# Sequence changes in a nanobody against MqsR

The target is MqsR from Gammaproteobacteria, an mRNA-cleaving toxin of the MqsR–MqsA toxin–antitoxin pair.

Target sequence: MAEYRLEDVRKAAQQLNIEYRGRKVQRDAANLGYEICDVADCLCQLTERDFKKTHYRAIGPPDDEYICRYTKVVFDKERVDELYVKFSLIDNYLVVELASFHLPQF

Starting nanobody: EVQLVESGGGLVQPGGSLRLSCAASGFPISEHTMSWVRQAPGKGLEWIGRILKLFGTDYNPSLKSLVTISRDNSKNTLYLQMNSLRAEDTATYYCARLDDDDDDDGDDGYDNFYWGQGTTVTVSS

Predicted complex (target, then binder):
């Protein structure tokens, strides 16, 4: 069962209250062509069926992991990306801290 | 080279207050999430809280009412204010910064932080 409710995730993402945890996640999103608004839209479309597991950390809050399919429009053409997305909710659940945003590594 | 140096520890009476400092060098503190962690003698690490790049602070719920994390970007220094100190707050206190090049695969433990040497706080009458 996910640590964070998707209702809270959508609320934070709709306000673009998203922090990249580090440089790697920011580069990964940029390399896929995702700006902050694209990341937010992806987070808003997550469903419970996309949920995989919760990662408990020694330092910091736990992260929820999702694998989802997202339709991205690039130059008026649709591209379906399968995405590994991992995040926590922080600041009293007002902010998404994005830990991972890249293609899955099975 | 990333370095973190904690200071401000010492002996304090129960019920007292103390402010710890963490002087950072090798990076601008404003561009990173910074954390405070403590370790009581013979115990494991306990996360206190962190200050985020853009969005304020995030605290261990059990400590939230007792601590405040802040930073002064012009001095490149992180602070931990502690109030209403008790004997169980006796510990070595560390500041930490996440290693930005960390790989998120197989997240079984999050040991990729830069650490200071620690500063010791003793709460005793």

Numbering runs sequentially along each chain, with no antibody scheme. The site on MqsR spans a basic helical patch (Arg23, Lys24, Arg27), strands mixing charged and nonpolar side chains (Glu19, Lys86, Ile90, Val95, Glu97), and loops carrying Arg21, Arg57, Ile59 and Pro61. Every structure and outcome here is a computed prediction, unverified by experiment.

Each variant is compared with the template, meaning the best design so far.

## 1. p.Leu98Ile and p.Asp100Lys

Against the starting template, the predicted binding outcome for p.Leu98Ile with p.Asp100Lys is a loss. In the binder's CDR3, Leu98 rests on target Arg21 and Asp100 forms a salt bridge with target Arg23. The variant has no reliable pose. Lysine facing arginine is a likely source of repulsion, but the branched isoleucine could also fit poorly. Neither mutation is kept.

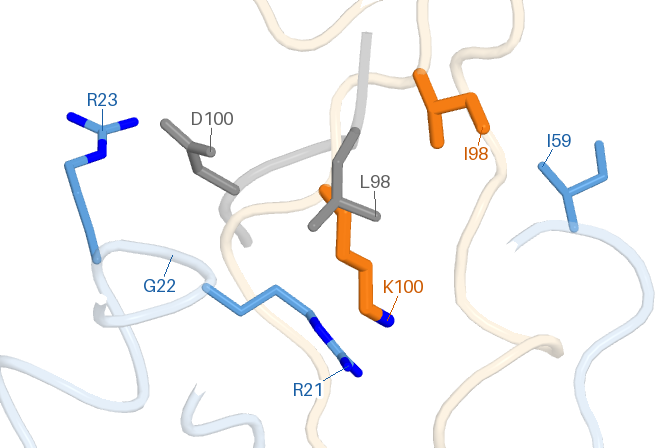
Mutations p.Asp100Lys and p.Leu98Ile near target Arg21, Gly22, Arg23 and Ile59, with old side chains gray, new ones orange and target residues blue. Only one of the repeated predictions is pictured each time, with dashes for its possible hydrogen bonds; a bond that most other predictions lack is treated as absent in the text.

## 2. p.Asp58Tyr and p.Gly109Asp

In the p.Asp58Tyr and p.Gly109Asp variant, the modelled interaction is greatly strengthened. In CDR2, Asp58 only lies against target Ile90; tyrosine keeps that contact, reaches target Pro61 and hydrogen bonds to target Glu97. In CDR3, Gly109 has no lasting partner, whereas aspartate pairs with target Arg57.

Binder Glu31 also gains a salt bridge to target Arg23, although binder Asp103 ends up near the like-charged target Asp28. An aromatic ring suits a partly nonpolar patch and an acid suits arginine, so either mutation could contribute. Both enter the template.

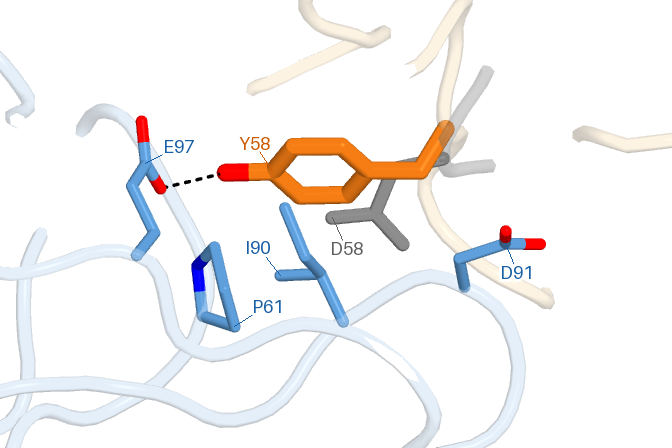
Mutation p.Asp58Tyr with target Pro61, Ile90, Asp91 and Glu97.

## 3. p.Glu31Asp and p.Thr33Ile

Here's what p.Glu31Asp and p.Thr33Ile do to this binder: they lower predicted affinity. Both sit in CDR1. The salt bridge from Glu31 to target Arg23 disappears, probably because aspartate is a carbon shorter. Isoleucine trades the hydrogen bond between Thr33 and target Glu19 for packing against target Glu19, Arg21 and Glu97, charged company for a nonpolar side chain. The template stays.

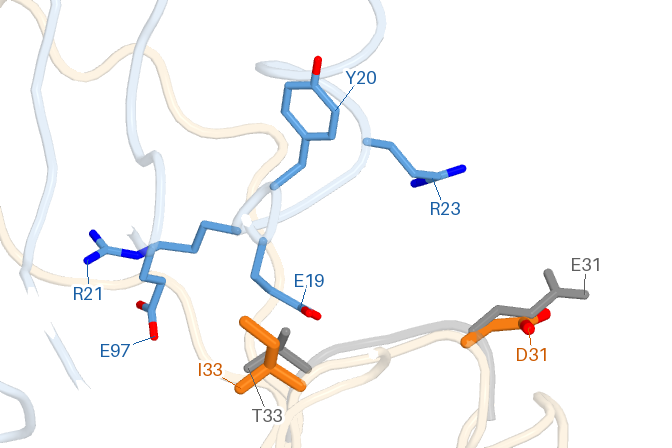
Mutations p.Thr33Ile and p.Glu31Asp with target Glu19, Arg21, Arg23 and Glu97.

## 4. p.Asp109Met and p.Phe113Asp

Combining p.Asp109Met with p.Phe113Asp is a large loss for predicted binding. In the template's CDR3, Asp109 pairs with target Arg57 and Phe113 covers target Ile59. The variant cannot be placed with confidence, but chemistry suggests a mismatch at each spot: methionine offers arginine no charge, and aspartate is poor cover for isoleucine. Both are dropped.

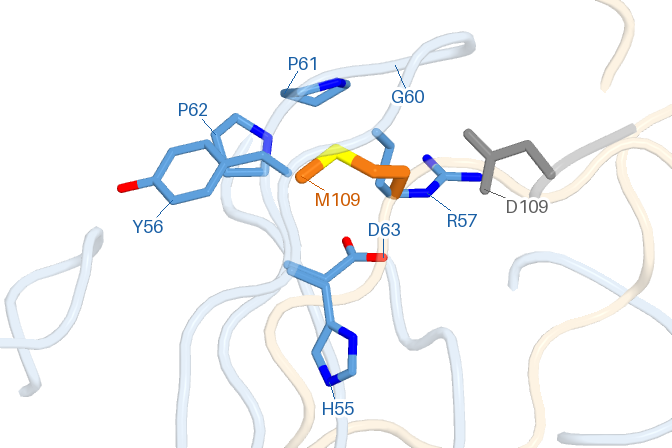
Mutation p.Asp109Met, laid onto the template's pose, with target His55, Arg57, Pro61 and Asp63.

## 5. p.Phe55His and p.Phe113Lys

For p.Phe55His with p.Phe113Lys, the computed consequence for complex formation is a large loss. CDR2's Phe55 lies across target Asn17, Glu19 and Val95; histidine keeps the valine contact and hydrogen bonds to the glutamate, but leaves the asparagine. Binder Lys113 gives up phenylalanine's contact with target Ile59 and finds no stable replacement.

Both charged replacements of Phe113 accompany large losses, which suggests a need for nonpolar surface there, though neither is tested alone. The template is unchanged.

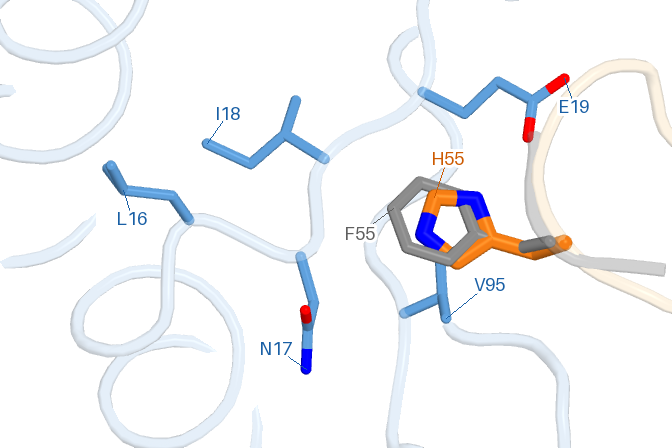
Mutation p.Phe55His with target Asn17, Glu19 and Val95.

## 6. p.Asp101Phe and p.Asp105Glu

Relative to the template, the expected binding outcome for p.Asp101Phe with p.Asp105Glu is a large loss. In CDR3, Asp101 bridges to target Arg27, while phenylalanine makes no consistent contact. Binder Asp105 pairs with target Lys86 and hydrogen bonds to target Ser100; the longer glutamate instead meets target Tyr84 and Gln105. The bridge from binder Glu31 to target Arg23 also goes. Keeping a charge evidently need not keep its partner, and both mutations are discarded.

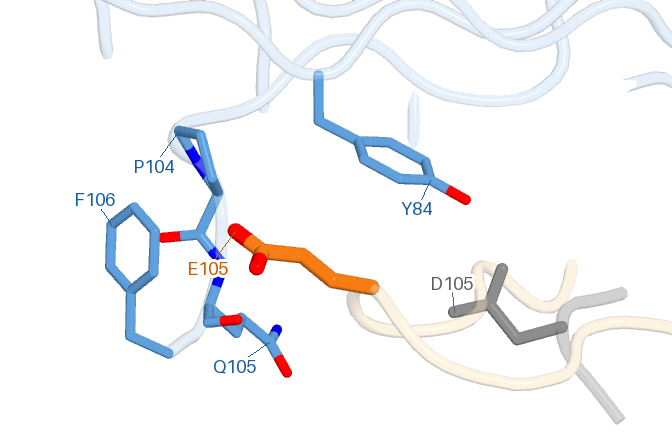
Mutation p.Asp105Glu, with the old binder laid onto the new pose, beside target Tyr84, Pro104, Gln105 and Phe106.

## 7. p.Lys53Val and p.Asp104Phe

With p.Lys53Val and p.Asp104Phe, the predicted interaction is greatly weakened. CDR2's Lys53 lies along target Glu19, with a backbone hydrogen bond there, and also bonds to the backbone of target Tyr20. CDR3's Asp104 bridges target Arg21 and Arg57. No dependable pose emerges, but valine presumably lacks lysine's reach, and phenylalanine cannot balance the arginines' charge. Neither carries forward.

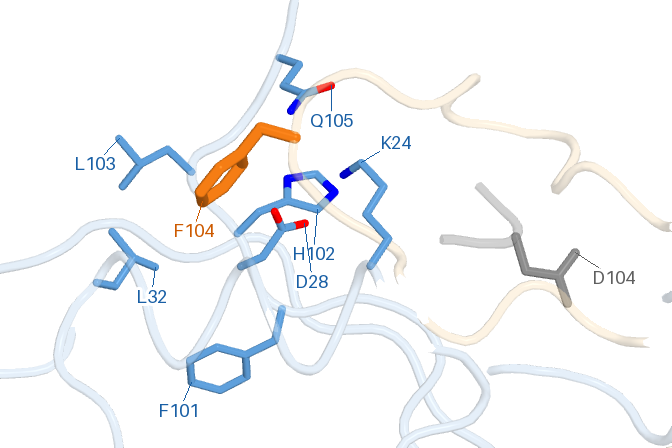
Mutation p.Asp104Phe, laid onto the template's pose, with target Lys24, Asp28, Phe101 and His102.

## 8. p.Leu52Lys and p.Asp104Thr

Here's what p.Leu52Lys and p.Asp104Thr do: they sharply lower predicted affinity. In the template, CDR2's Leu52 sits against target Glu19 and Ile90. The new contacts are uncertain. Lysine may bury a charge in a snug spot, while threonine, though close to aspartate in size, cannot form salt bridges with target Arg21 and Arg57. The template stands.

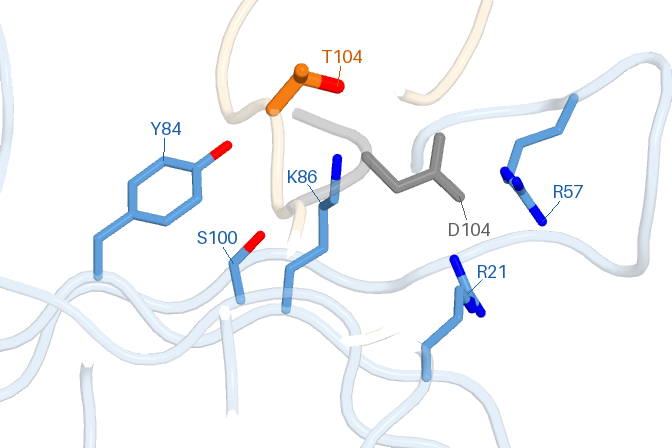
Mutation p.Asp104Thr, laid onto the template's pose, with target Arg21, Arg57 and Lys86.

## 9. p.Leu52Arg and p.Phe55Asn

The pair p.Leu52Arg and p.Phe55Asn is a large loss for modelled binding. Together, binder Leu52 and Phe55 cover target Asn17, Glu19, Ile90 and Val95. Arginine might look attractive beside that glutamate, yet the variant settles into no trustworthy pose. A reasonable inference is that this part of CDR2 depends on nonpolar packing. Neither mutation is kept.

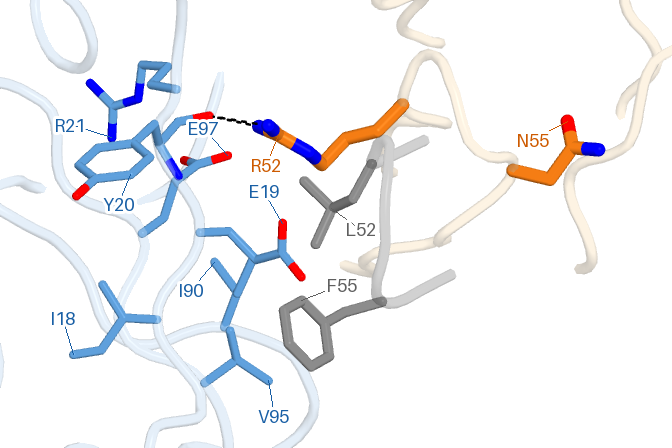
Mutations p.Leu52Arg and p.Phe55Asn with target Glu19, Ile90, Val95 and Glu97.

## 10. p.Asp100Trp and p.Asp104Tyr

For p.Asp100Trp with p.Asp104Tyr, the predicted effect on complex formation is a large loss. Binder Asp100 pairs with target Arg23 and makes backbone hydrogen bonds with target Lys24 and Arg27, while binder Asp104 engages target Arg21 and Arg57. The aromatic replacements remove charge and add bulk, and without a reliable pose those effects cannot be separated. The template keeps its aspartates.

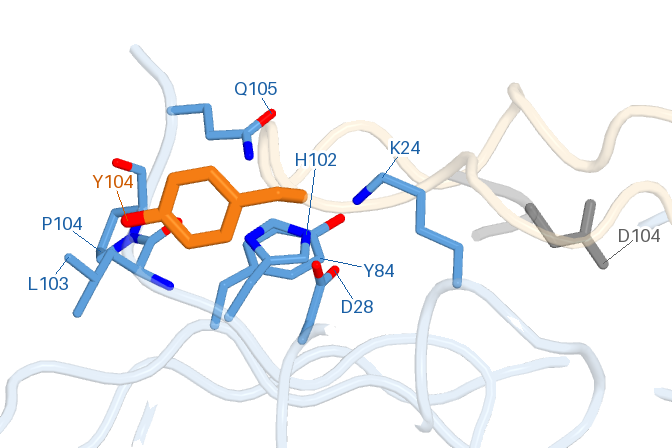
Mutation p.Asp104Tyr, laid onto the template's pose, with target Lys24, Asp28, Tyr84 and His102.

## 11. p.Leu52Glu and p.Asp109Gln

Compared with the template, the computed binding outcome for p.Leu52Glu with p.Asp109Gln is a large loss. The variant's placement is unresolved. Glutamate would bring a like charge to where binder Leu52 touches target Glu19, and glutamine would give up the salt bridge to target Arg57. Charges of both signs at binder position 52 have now fared badly, always alongside another mutation. Both changes are set aside.

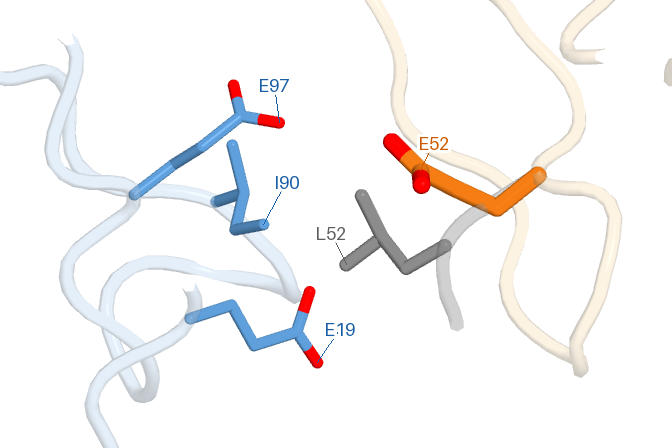
Mutation p.Leu52Glu with target Glu19, Ile90 and Glu97.

## 12. p.Thr33Ala and p.Lys53Ile

In the p.Thr33Ala and p.Lys53Ile variant, the modelled interaction is weakened. Binder Ala33 loses threonine's hydrogen bond to target Glu19 and bonds backbone to backbone with target Arg21. Binder Ile53 keeps lysine's contacts with target Glu19 but loses the bond to target Tyr20. The nanobody also shifts, and its Asp100 loses the salt bridge to target Arg23, so some of the cost may arise away from the mutations. The template stays.

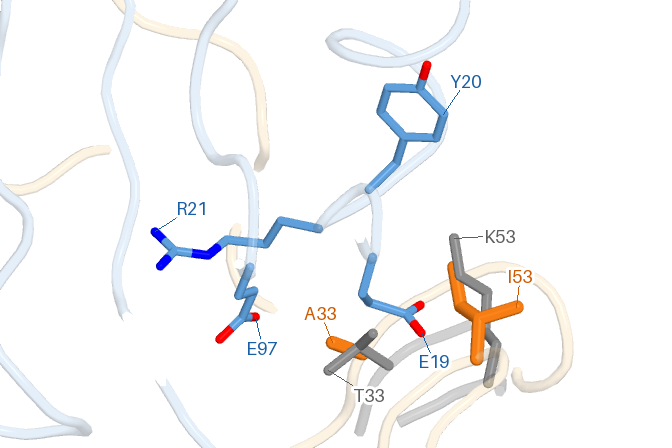
Mutations p.Lys53Ile and p.Thr33Ala with target Glu19, Tyr20, Arg21 and Glu97.

## 13. p.Asp104Gly and p.Gly106Ser

Here's what p.Asp104Gly and p.Gly106Ser do to the template: they lower expected affinity. Binder Gly104 forfeits the bridges to target Arg21 and Arg57 and only grazes target Tyr84. Nearby in CDR3, Ser106 brushes the same tyrosine, where glycine had no steady partner. Every replacement of Asp104, large or small, accompanies a loss, which points to its charge without isolating it. Neither mutation is retained.

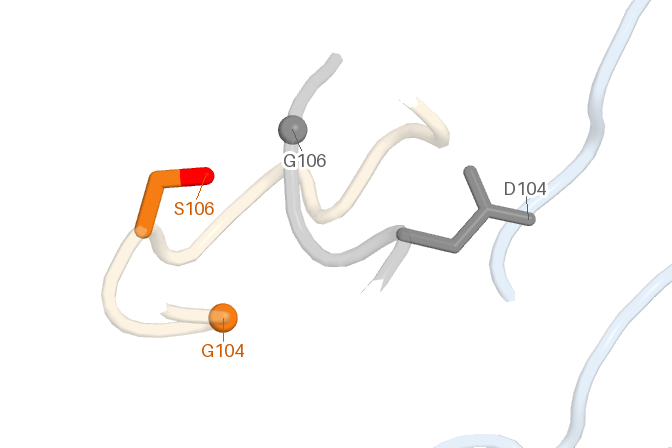
Mutations p.Asp104Gly and p.Gly106Ser, with the old binder laid onto the new pose and no target residue close enough to draw.

## 14. p.Thr33Met and p.Lys53Asn

Together, p.Thr33Met and p.Lys53Asn are a large loss for predicted binding. In the template, Thr33 and Lys53 hydrogen bond to target Glu19 and Tyr20. Methionine is bulkier and has no hydroxyl, and asparagine may be too short to replace lysine, though no convincing pose is available to check either idea. Both are dropped.

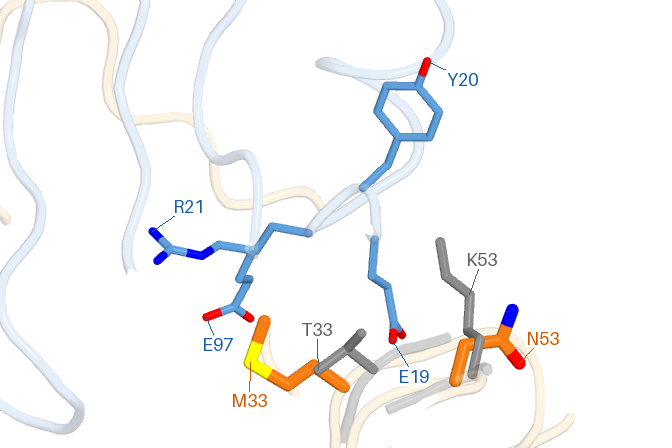
Mutations p.Thr33Met and p.Lys53Asn with target Glu19, Tyr20, Arg21 and Glu97.

## 15. p.Thr57Ala and p.Asp102Ala

For p.Thr57Ala with p.Asp102Ala, the predicted consequence for complex formation is a gain. CDR2's Thr57 has no persistent contact, whereas Ala57 makes a backbone hydrogen bond to target Tyr93. CDR3 position 102 only skims target Lys24, before and after.

Binder Phe55 now also touches target Tyr93, framework Leu45 reaches target Ile59, and binder Leu52 exchanges target Ile90 for Glu97. Binder Thr33 loses its bond to target Glu19, so that bond appears dispensable. The smaller side chains may let the loops settle differently, but the contacts do not show which mutation matters. Both enter the template.

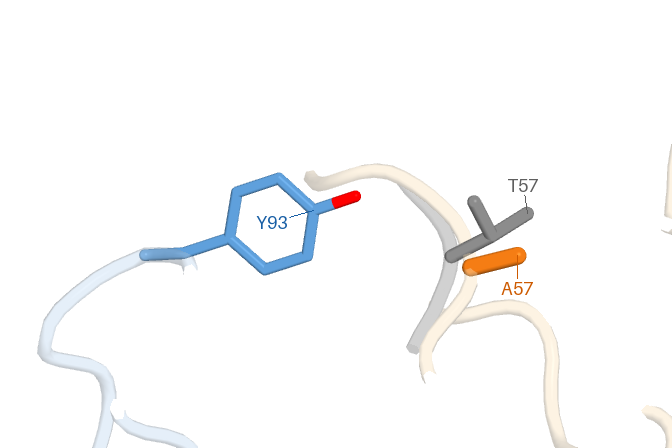
Mutation p.Thr57Ala with target Tyr93.

## 16. p.Phe55Gly and p.Tyr58Ser

Against the updated template, the predicted binding outcome for p.Phe55Gly with p.Tyr58Ser is a loss. Binder Gly55 makes a backbone hydrogen bond to target Glu19 but gives up the ring's packing on target Asn17, Glu19, Tyr93 and Val95. Binder Ser58 still touches target Pro61 and Ile90, without tyrosine's hydrogen bond to target Glu97. Binder Glu31 and His32 also lose their bonds to target Arg23. New backbone bonds apparently do not compensate, and neither mutation is kept.

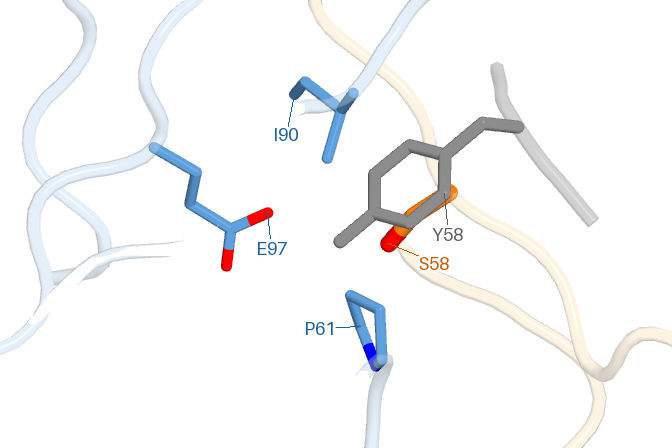
Mutation p.Tyr58Ser with target Pro61, Ile90 and Glu97.

## What MqsR wants from a binder

The best design is variant 15, which carries p.Thr57Ala, p.Asp58Tyr, p.Asp102Ala and p.Gly109Asp and is predicted to bind far better than the start.

Final sequence: EVQLVESGGGLVQPGGSLRLSCAASGFPISEHTMSWVRQAPGKGLEWIGRILKLFGAYYNPSLKSLVTISRDNSKNTLYLQMNSLRAEDTATYYCARLDDDADDDGDDDYDNFYWGQGTTVTVSS

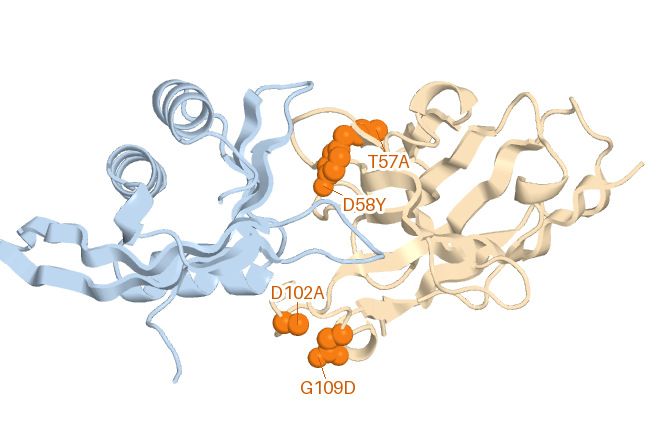
The whole final complex, with the target pale blue, the binder pale orange and side chains that differ from the start as orange spheres.

Because the mutations come in pairs, preferences at single positions are inferences. The predictions favor well-placed acids facing MqsR's basic residues: binder Glu31 and Asp100 for target Arg23, binder Asp101 for target Arg27, binder Asp103 for target Lys24, and binder Asp104 for target Arg21 and Arg57. Not every acid seems equally important, since binder Asp102 can go and Asp109 no longer shows its salt bridge in the final complex.

In CDR2, they favor nonpolar Leu52, long Lys53, small Ala57 and aromatic Phe55 and Tyr58, with the tyrosine bonding to target Glu97. They also favor hydrophobic cover for target Ile59, supplied by binder Val37, Leu45, Trp47, Tyr110 and Phe113.

On the binder, the predictions argue against putting charge at 52 or 113, stripping the rings from 55 and 58, swapping salt-bridging aspartates for neutral or basic residues, and treating aspartate and glutamate as interchangeable.